The target is an ester cyclase.

Target sequence: MSSDAIKAVVRRFNEEVIAKGDRASFDALIHPDFVNRSAPAGAPDGPESLWNTFEHVLRPALGELRVTIHDQVAEGDKVTTRKTVSGTHVGTLLGMEATWRAVAIDVIDIVRVVDGRYAEHWGLNTLAAVLAQLKN

Starting minibinder: ASAVDRLLALGYDIVIEAGNEAERQGYIENFRRGLNAVPDLTDADSEKVLFFLSLWMDSDTWARVKNLVDAR

Computed backbone of the complex, before any changes:
């Protein structure tokens, strides 16, 4: 696949799966052998853990959930994305009750795309810092 | 608050409130005590707690917490 084609896969995942929660898009865009390499050793790291993060952790907690992509760089079969996941803190987020404050989680991740599907993921984000700010 | 929510709040202390390893060890001990206070925590709820904590704990901290959950 071209660099533009794999960037489009990642843009589609962020818009349709992360922001909109579309399960059919998730099923179409996830490789059955998907592994989140950023999960702690022994933690859930497969397709359903990725879905559960967005559908059962972020979406219930963040009203008007959106993803803003700032940059994408592709080389070989990998796409690096710099993005912000944002919304209003309207529900319990990882044990923290709603504060009704604006939330912006900055993310840099790398996805390896195989046959138009997410196969591997590495990521760094500001979730811990955001939770600390919400407590203050 | 549910048992899951209470345990997640204790996990927050391990990650955010600990300024050094001695404090982190103390917060991990608090997590152990919180876990013992819920002896009928289901396997499903314990898996949920470990999954949620895995989203923002480093591997060493998560492994230490997982060992406490597994040992209950």
């Amino acid at each position: 696949m071209s660099s533009d084609a794999i960037k489009a896969v990642v843009r589609r995942f962020n818009e349709e799966v992360i922001a909109k929660g579309d399960r059919a898009s998730f099923d179409a865009l996830i490789h059955p052998d998907f592994v989140n390499r950023s999960a702690p050793a022994g933690a859930p790291d497969g397709p359903e853990s990725l879905w559960n993060t967005f559908e059962h952790v972020l979406r219930p907690a963040l009203g008007e959930l959106r993803v803003t992509i700032h940059d994408q760089v592709a080389e070989g079969d990998k796409v690096t994305t710099r993005k912000t996941v944002s919304g209003t803190h309207v529900g319990t987020l990882l044990g923290m009750e709603a504060t009704w404050r604006a939330v912006a989680i900055d993310v840099i991740d790398i996805v390896r795309v195989v046959d138009g599907r997410y196969a591997e993921h590495w990521g760094l984000n500001t979730l811990a810092a955001v939770l600390a700010q919400l407590k203050n | 608050a549910s048992a899951v929510d209470r345990l997640l709040a204790l996990g927050y202390d391990i990650v955010i409130e600990a300024g050094n390893e001695a404090e982190r060890q103390g917060y991990i001990e608090n997590f152990r005590r919180g876990l013992n206070a819920v002896p009928d925590l289901t396997d499903a709820d314990s898996e949920k707690v470990l999954f949620f904590l895995s989203l923002w704990m480093d591997s060493d901290t998560w492994a230490r917490v997982k060992n406490l959950v597994d040992a209950r």

All structures and binding outcomes here are computed, and none comes from an experiment.

## Round 1: E17K and L55F

The starting minibinder, the initial working design, receives E17K in helix 1 and L55F in helix 3. Glu17 grazes target Lys135, while Leu55 rests against target Thr53 and Val57. The pair is strongly disfavored by the calculation and is set aside. Lys17 puts a positive charge beside Lys135, and Phe55 keeps Thr53 but loses Val57. Charge repulsion and poorer packing may both contribute.

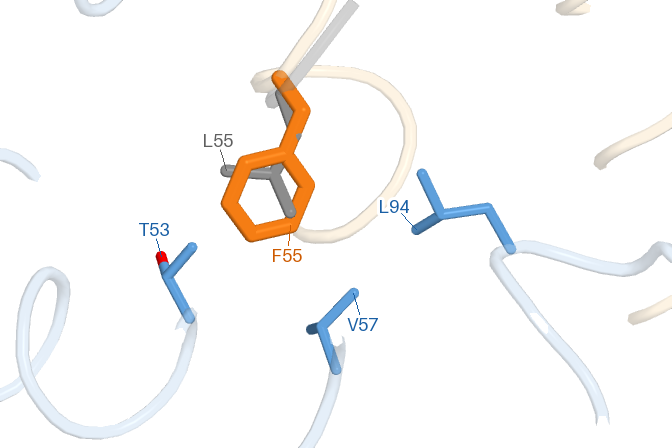
L55F beside target Thr53, Val57 and Leu94, with the old side chain gray, the new one orange and target residues blue. Throughout, dashed lines are the polar contacts of just the one model drawn; the discussion ignores those that don't recur across predictions.

## Round 2: D13A and F51I

D13A replaces a helix 1 aspartate that forms a salt bridge with target Lys135. F51I replaces a helix 3 ring lying on target Pro44, Ser49, Asn52 and Thr53. Together they are expected to reduce affinity sharply, and neither is kept. No reliable binding pose emerges. Alanine cannot pair with lysine, and isoleucine, branched close to the backbone, may fit this patch poorly.

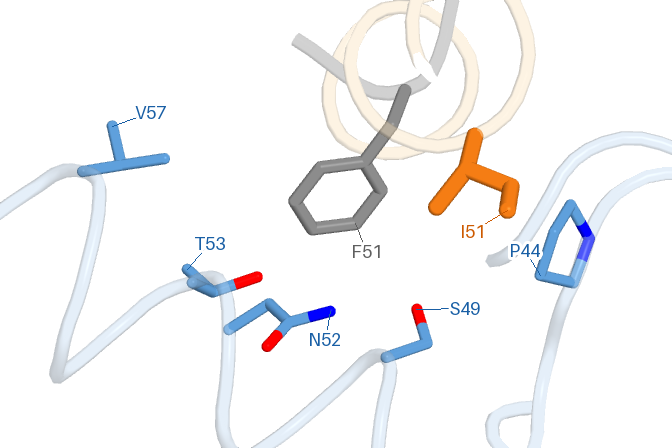
F51I with target Pro44, Ser49, Asn52 and Thr53.

## Round 3: S54A and K66Q

S54A alters a helix 3 serine touching target Pro40, and K66Q a helix 4 lysine that just reaches target Gly42. The calculation heavily disfavors the variant, so the working design stands. Ala54 still meets Pro40, Gln66 has no lasting target contact, and binder Trp56 gains target Leu94. A hydroxyl and a charge are gone, but the contacts do not explain so large a setback.

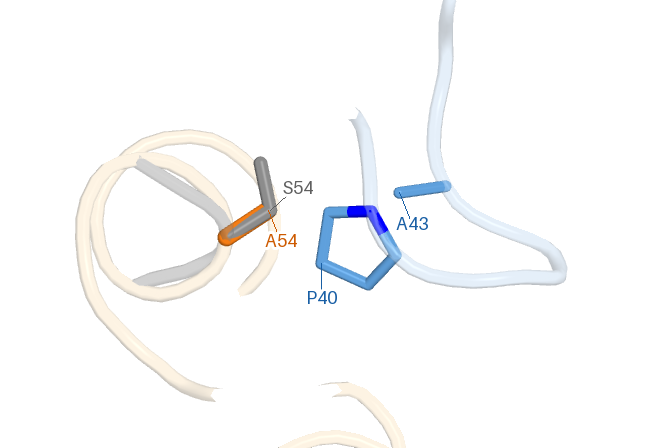
S54A near target Pro40 and Ala43.

## Round 4: D5T and F52V

In helix 1, D5T changes an aspartate that brushes target Thr92 and Gly95. In helix 3, F52V shrinks a side chain seated against target Val57 and Leu94. A large reduction in affinity is expected, and the pair is dropped. The binder can no longer be placed with confidence, leaving it unclear whether the lost charge, the changed shape or their combination is responsible.

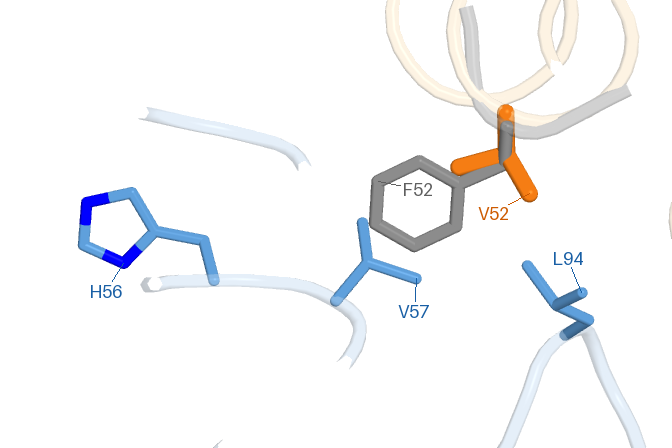
F52V facing target His56, Val57 and Leu94.

## Round 5: D13E and K66Y

D13E lengthens the acid paired with target Lys135, while K66Y replaces the lysine at the fringe of target Gly42. This combination is disfavored by the calculation and is not retained. Neither new residue holds a steady target contact. The salt bridge disappears although the negative charge remains, suggesting that it depends on the shorter reach of aspartate.

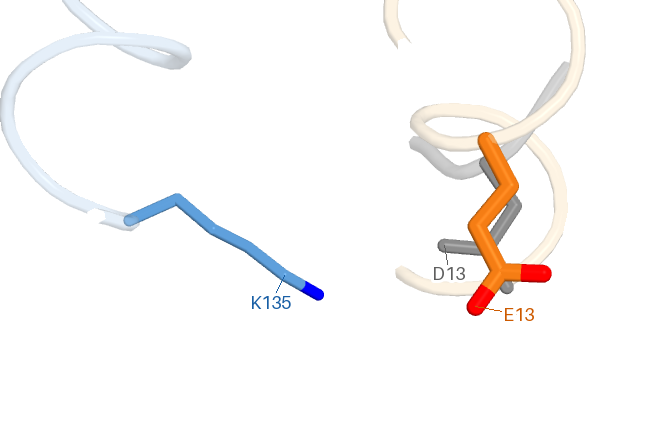
D13E and target Lys135.

## Round 6: Y12I and S59Y

Y12I removes a helix 1 ring that contacts target Met96, Leu131 and Lys135. S59Y enlarges a helix 4 serine set against target Pro40. The swaps are expected to reduce affinity greatly, leaving the working design as it was. The predicted pose is too uncertain to assign contacts. Tyrosine may be too bulky beside Pro40, though its effect cannot be separated from that of Ile12.

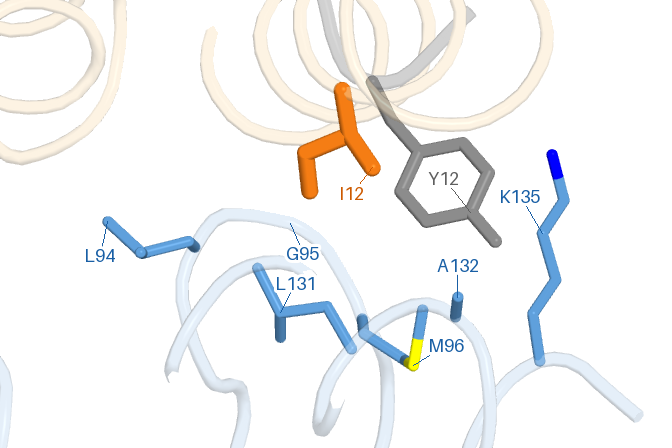
Y12I among target Leu94, Met96, Leu131 and Lys135.

## Round 7: D13H and S59A

D13H exchanges the partner of target Lys135 for histidine, and S59A takes the hydroxyl from the serine on target Pro40. Strongly disfavored by the calculation, the variant is discarded. It has no dependable modelled placement. A mostly neutral histidine is probably a poor substitute in a salt bridge, and alanine offers no side-chain hydrogen bond to the target loop.

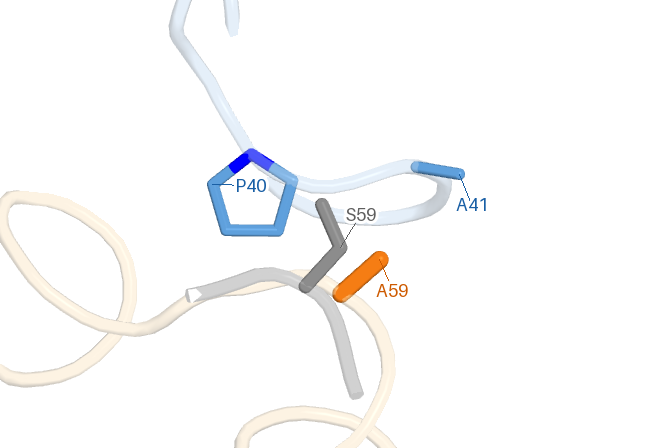
S59A beside target Pro40 and Ala41.

## Round 8: L8H and S59D

L8H replaces a helix 1 leucine nestled against target Leu94 and Gly95, while S59D adds a charge where serine meets target Pro40. Affinity is expected to fall steeply, and both swaps are left behind. No well-defined complex is predicted. Histidine plausibly suits the greasy Leu94 less well, and aspartate may be costly to shield from water against a proline.

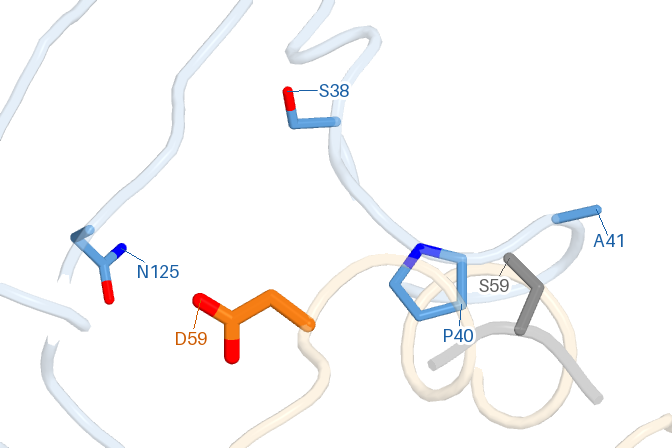
S59D, laid onto the earlier design's pose, with target Ser38, Pro40, Ala41 and Asn125.

## Round 9: D5P and E17K

Both swaps lie in helix 1: D5P at a light contact with target Thr92 and Gly95, and E17K at another with target Lys135. The calculation disfavors them by a wide margin, and the working design is unchanged. The binding pose is unresolved. Proline may disturb the helix, while Lys17 again brings a charge likely to repel Lys135.

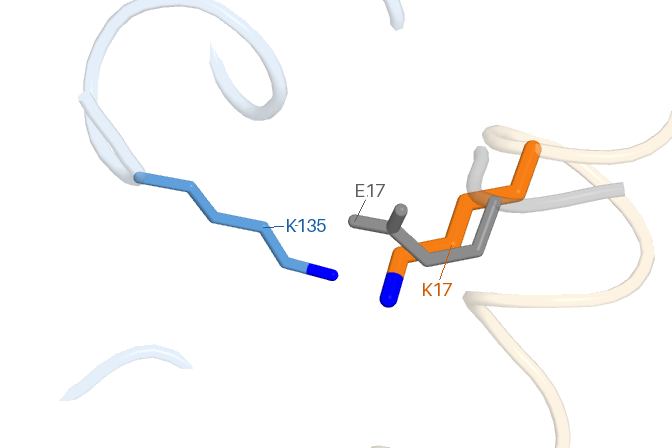
E17K and target Lys135.

## Round 10: I16W and F51I

I16W enlarges a helix 1 residue lying on target Ala128 and Ala132. F51I again replaces the ring spanning target Pro44, Ser49, Asn52 and Thr53. The pair is expected to reduce affinity markedly and is not adopted. Without a trustworthy pose the cause is uncertain, but tryptophan may crowd the target helix. Ile51 is also suspect, since it appears in round 2 as well.

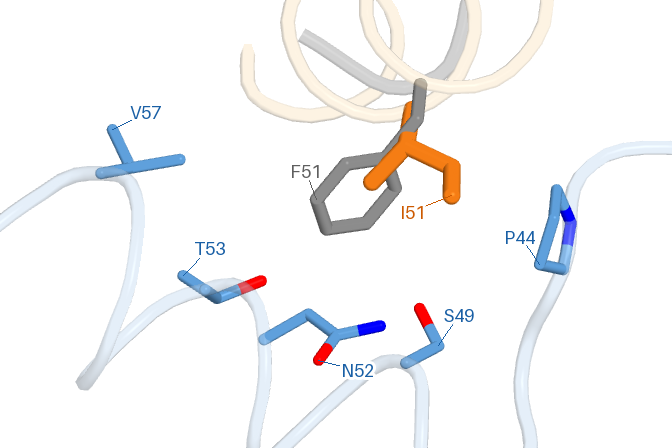
F51I near target Pro44, Ser49, Asn52, Thr53 and Val57.

## Round 11: A1P and W56V

A1P changes the binder's N-terminal residue, which has no persistent target contact. W56V trims a helix 3 tryptophan resting on target Ala128 and Leu131. The calculation strongly favors this variant, which becomes the working design.

Pro1 stays out of the interface, while Val56 meets target Leu127 and Ala128. Binder Tyr12 leaves target Met96 and Lys135 to lie against target Leu94 and hydrogen bond to its backbone. Binder Ile16 gains target Leu131, and binder Leu8 loses target Gly95. The compact valine probably lets the helices settle more snugly, although a contribution from Pro1 cannot be excluded.

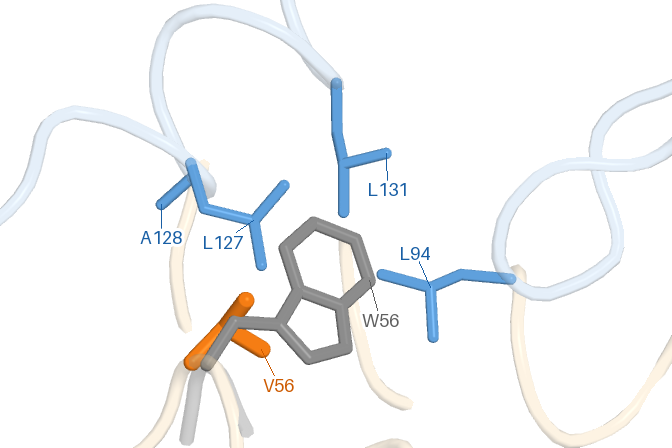
W56V with target Leu94, Leu127, Ala128 and Leu131.

## Round 12: D5Y and S59I

The swaps are D5Y and S59I. In the working design, Asp5 now sits against target Gly95, and Ser59 touches target Pro40 and hydrogen bonds to the backbone of target Ala41. Greatly reduced affinity is expected, so neither swap is kept. Tyr5 retains Gly95 and Ile59 retains Pro40, but the hydrogen bond is gone. Its loss is a likely cost, since isoleucine has no polar group to offer the backbone.

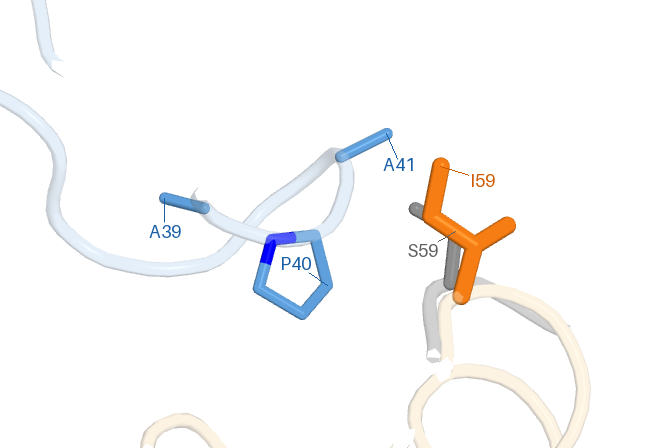
S59I beside target Ala39, Pro40 and Ala41.

## Round 13: I16T and F52G

I16T puts a smaller, polar residue where isoleucine contacts target Leu131 and Ala132. F52G deletes the side chain on target Val57 and Leu94. The calculation is essentially indifferent, and the working design stays. Thr16 keeps Ala132, and Gly52 only skims Leu94. Binder Phe51 gains target Thr53, while binder Tyr12 loses its hydrogen bond to Leu94. The Phe52 ring appears dispensable in this setting, a tolerance the contacts do not readily explain.

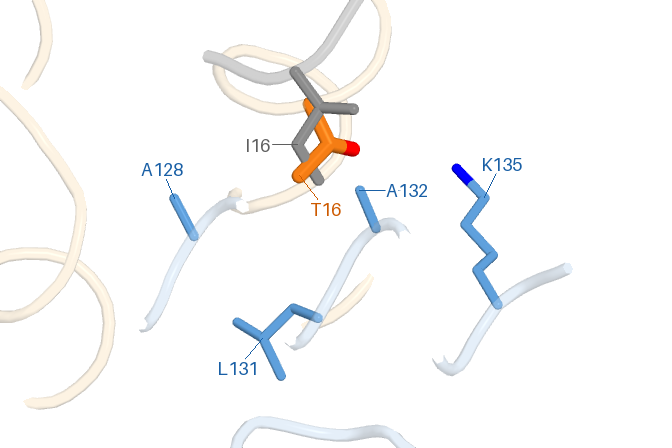
I16T facing target Ala128, Leu131, Ala132 and Lys135.

## Round 14: Y12L and F51L

Y12L and F51L turn two aromatic residues into leucines. Tyr12 contacts target Leu94 and Leu131 and hydrogen bonds to the Leu94 backbone, while Phe51 lies on target Pro44 and Asn52. The swaps are expected to enhance affinity, and both join the working design.

Leu12 keeps only Leu131, and Leu51 touches target Pro44 and Ser49. Binder Ala9, Phe52 and Val56 pick up target Gly95, His56 and Leu94, respectively, while binder Ile16 loses Leu131. Smaller hydrophobic side chains may allow a fit that outweighs the lost hydrogen bond, but neither swap can be credited alone.

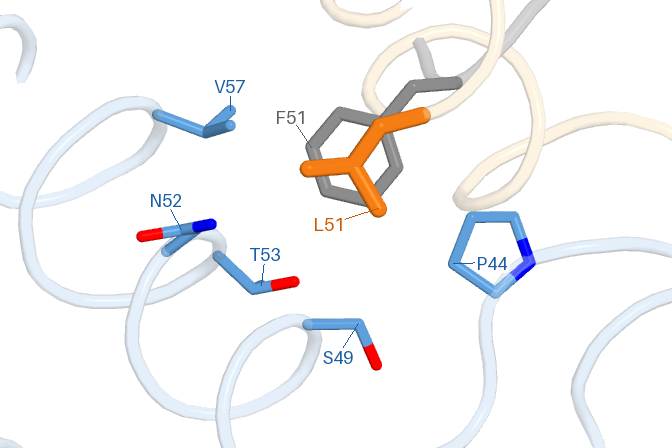
F51L with target Pro44, Ser49, Asn52 and Thr53.

## Round 15: L8Q and W62Q

L8Q replaces the leucine against target Leu94, and W62Q the helix 4 tryptophan covering target Pro40, Gly42 and Ala43. The variant is heavily disfavored by the calculation and goes no further. It yields no convincing pose. Flexible, polar glutamines probably cannot reproduce the hydrophobic contact with Leu94 or the broad ring surface over the Pro40 loop.

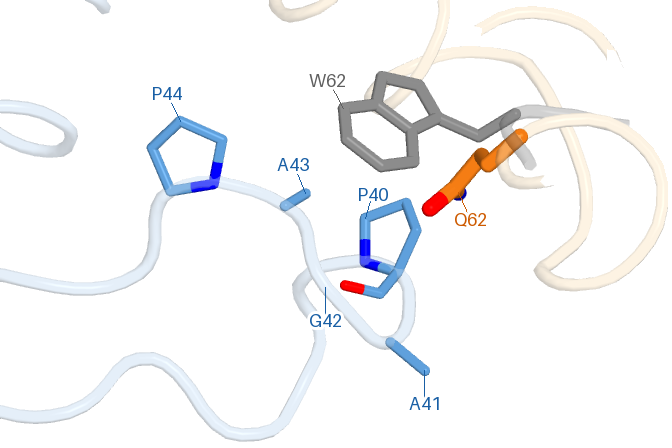
W62Q, superposed on the earlier design's pose, with target Pro40 through Pro44.

## Round 16: D5Q and V56Y

D5Q neutralizes the aspartate skirting target Thr92 and Gly95. V56Y installs a ring where valine meets target Leu94, Leu127 and Ala128. The expected result is a severe reduction in affinity, so the working design holds. Gln5 contacts Thr92 and hydrogen bonds to the Gly95 backbone, while Tyr56 trades Ala128 for target Leu131. Together with round 11, this suggests that a large aromatic residue fits position 56 poorly.

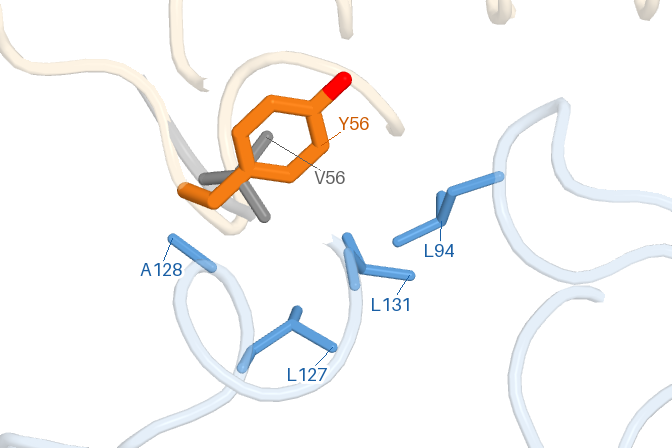
V56Y among target Leu94, Leu127, Ala128 and Leu131.

## Round 17: S54V and M57R

S54V alters the helix 3 serine against target Pro40, and M57R a loop methionine that only brushes the same proline. The calculation strongly disfavors the pair, which is dropped. Val54 touches target Ala39 and Pro40, and Arg57 reaches target Ser38 and hydrogen bonds to the backbone of target Gly123. Binder Leu8, Ile16 and Phe52 gain contacts, but binder Ala9 loses target Gly95, and binder Leu51 leaves target Pro44 and Ser49. The new interactions may pull the binder out of a better seating.

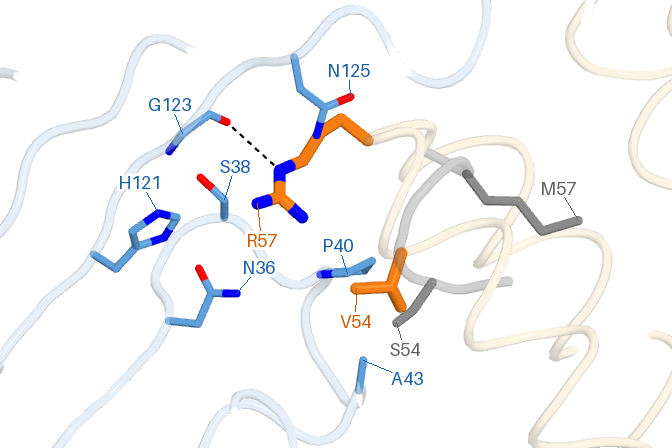
S54V and M57R near target Ser38, Pro40 and Gly123.

## Round 18: L12V and I16V

L12V and I16V shorten neighbors on one face of helix 1, where Leu12 contacts target Leu131 and Ile16 contacts target Ala132 and Lys135. Affinity is expected to stay about level, and the swaps are not carried forward. Both valines preserve those contacts, and Val12 adds target Leu94. Binder Val56 loses Leu94, while binder Leu51 gains target Thr53. The packing seems to be redistributed at little net cost.

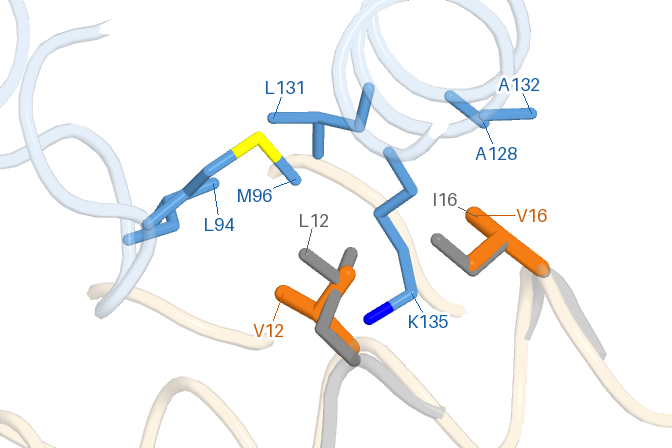
L12V and I16V with target Leu94, Leu131, Ala132 and Lys135.

## Round 19: L8A and S59T

L8A cuts back the leucine on target Leu94. S59T adds a methyl group to the serine that touches target Pro40 and bonds to the backbone of target Ala41. The calculation disfavors this variant, and the working design is retained. Ala8 still reaches Leu94, and Thr59 contacts Pro40 and Ala41 without the hydrogen bond. Binder Leu51 loses target Pro44 and Ser49, and binder Phe52 loses target His56. The missing bond and looser packing probably share responsibility.

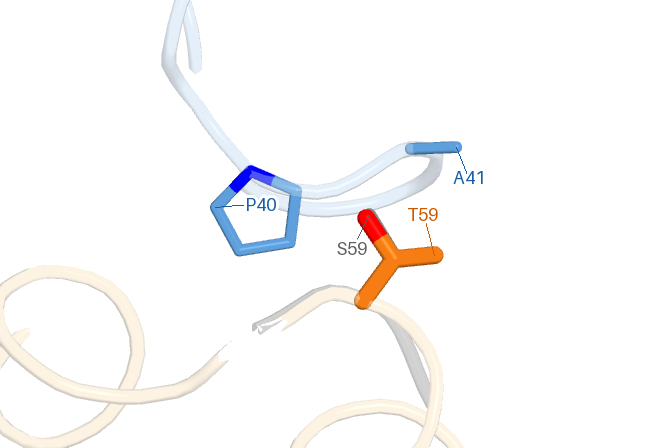
S59T beside target Pro40 and Ala41.

## The resulting design

The highest-ranked variant is that of round 14, carrying A1P, Y12L, F51L and W56V. The calculation strongly favors it over the start, and its interface is predicted with confidence.

Final sequence: PSAVDRLLALGLDIVIEAGNEAERQGYIENFRRGLNAVPDLTDADSEKVLLFLSLVMDSDTWARVKNLVDAR

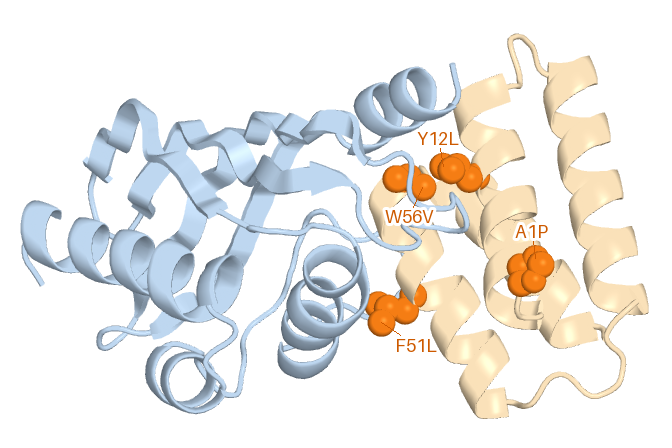
The final complex, with the target pale blue, the binder pale orange and side chains that differ from the start as orange spheres.

## What the predictions favor

The predictions favor compact hydrophobic side chains at three binder positions: valine at 56 against target Leu94, Leu127 and Ala128, leucine or valine at 12 against target Leu131, and leucine at 51 against target Pro44 and Ser49. Binder Leu8 on target Leu94, Leu55 on target Thr53 and Val57, and Trp62 over the target's Pro40 loop extend this packing. Binder positions 16 and 52 can tolerate smaller residues in some combinations.

The preferred polar contacts are specific. Binder Asp13 and Glu17 both form salt bridges with target Lys135. Small serines at binder positions 54 and 59 sit against target Pro40, with Ser59 hydrogen bonding to the backbone of target Ala41.

Because every swap comes in a pair, individual preferences remain inferences. With that caution, the predictions argue against large rings at binder positions 16 and 56, isoleucine at 51, phenylalanine at 55, lysine at 17, arginine at 57, and polar replacements for Leu8 or Trp62. Every variant that replaces binder Asp5, Asp13, Ser54, Ser59 or Lys66 is disfavored, although the marginal contacts of Asp5 and Lys66 offer no clear reason.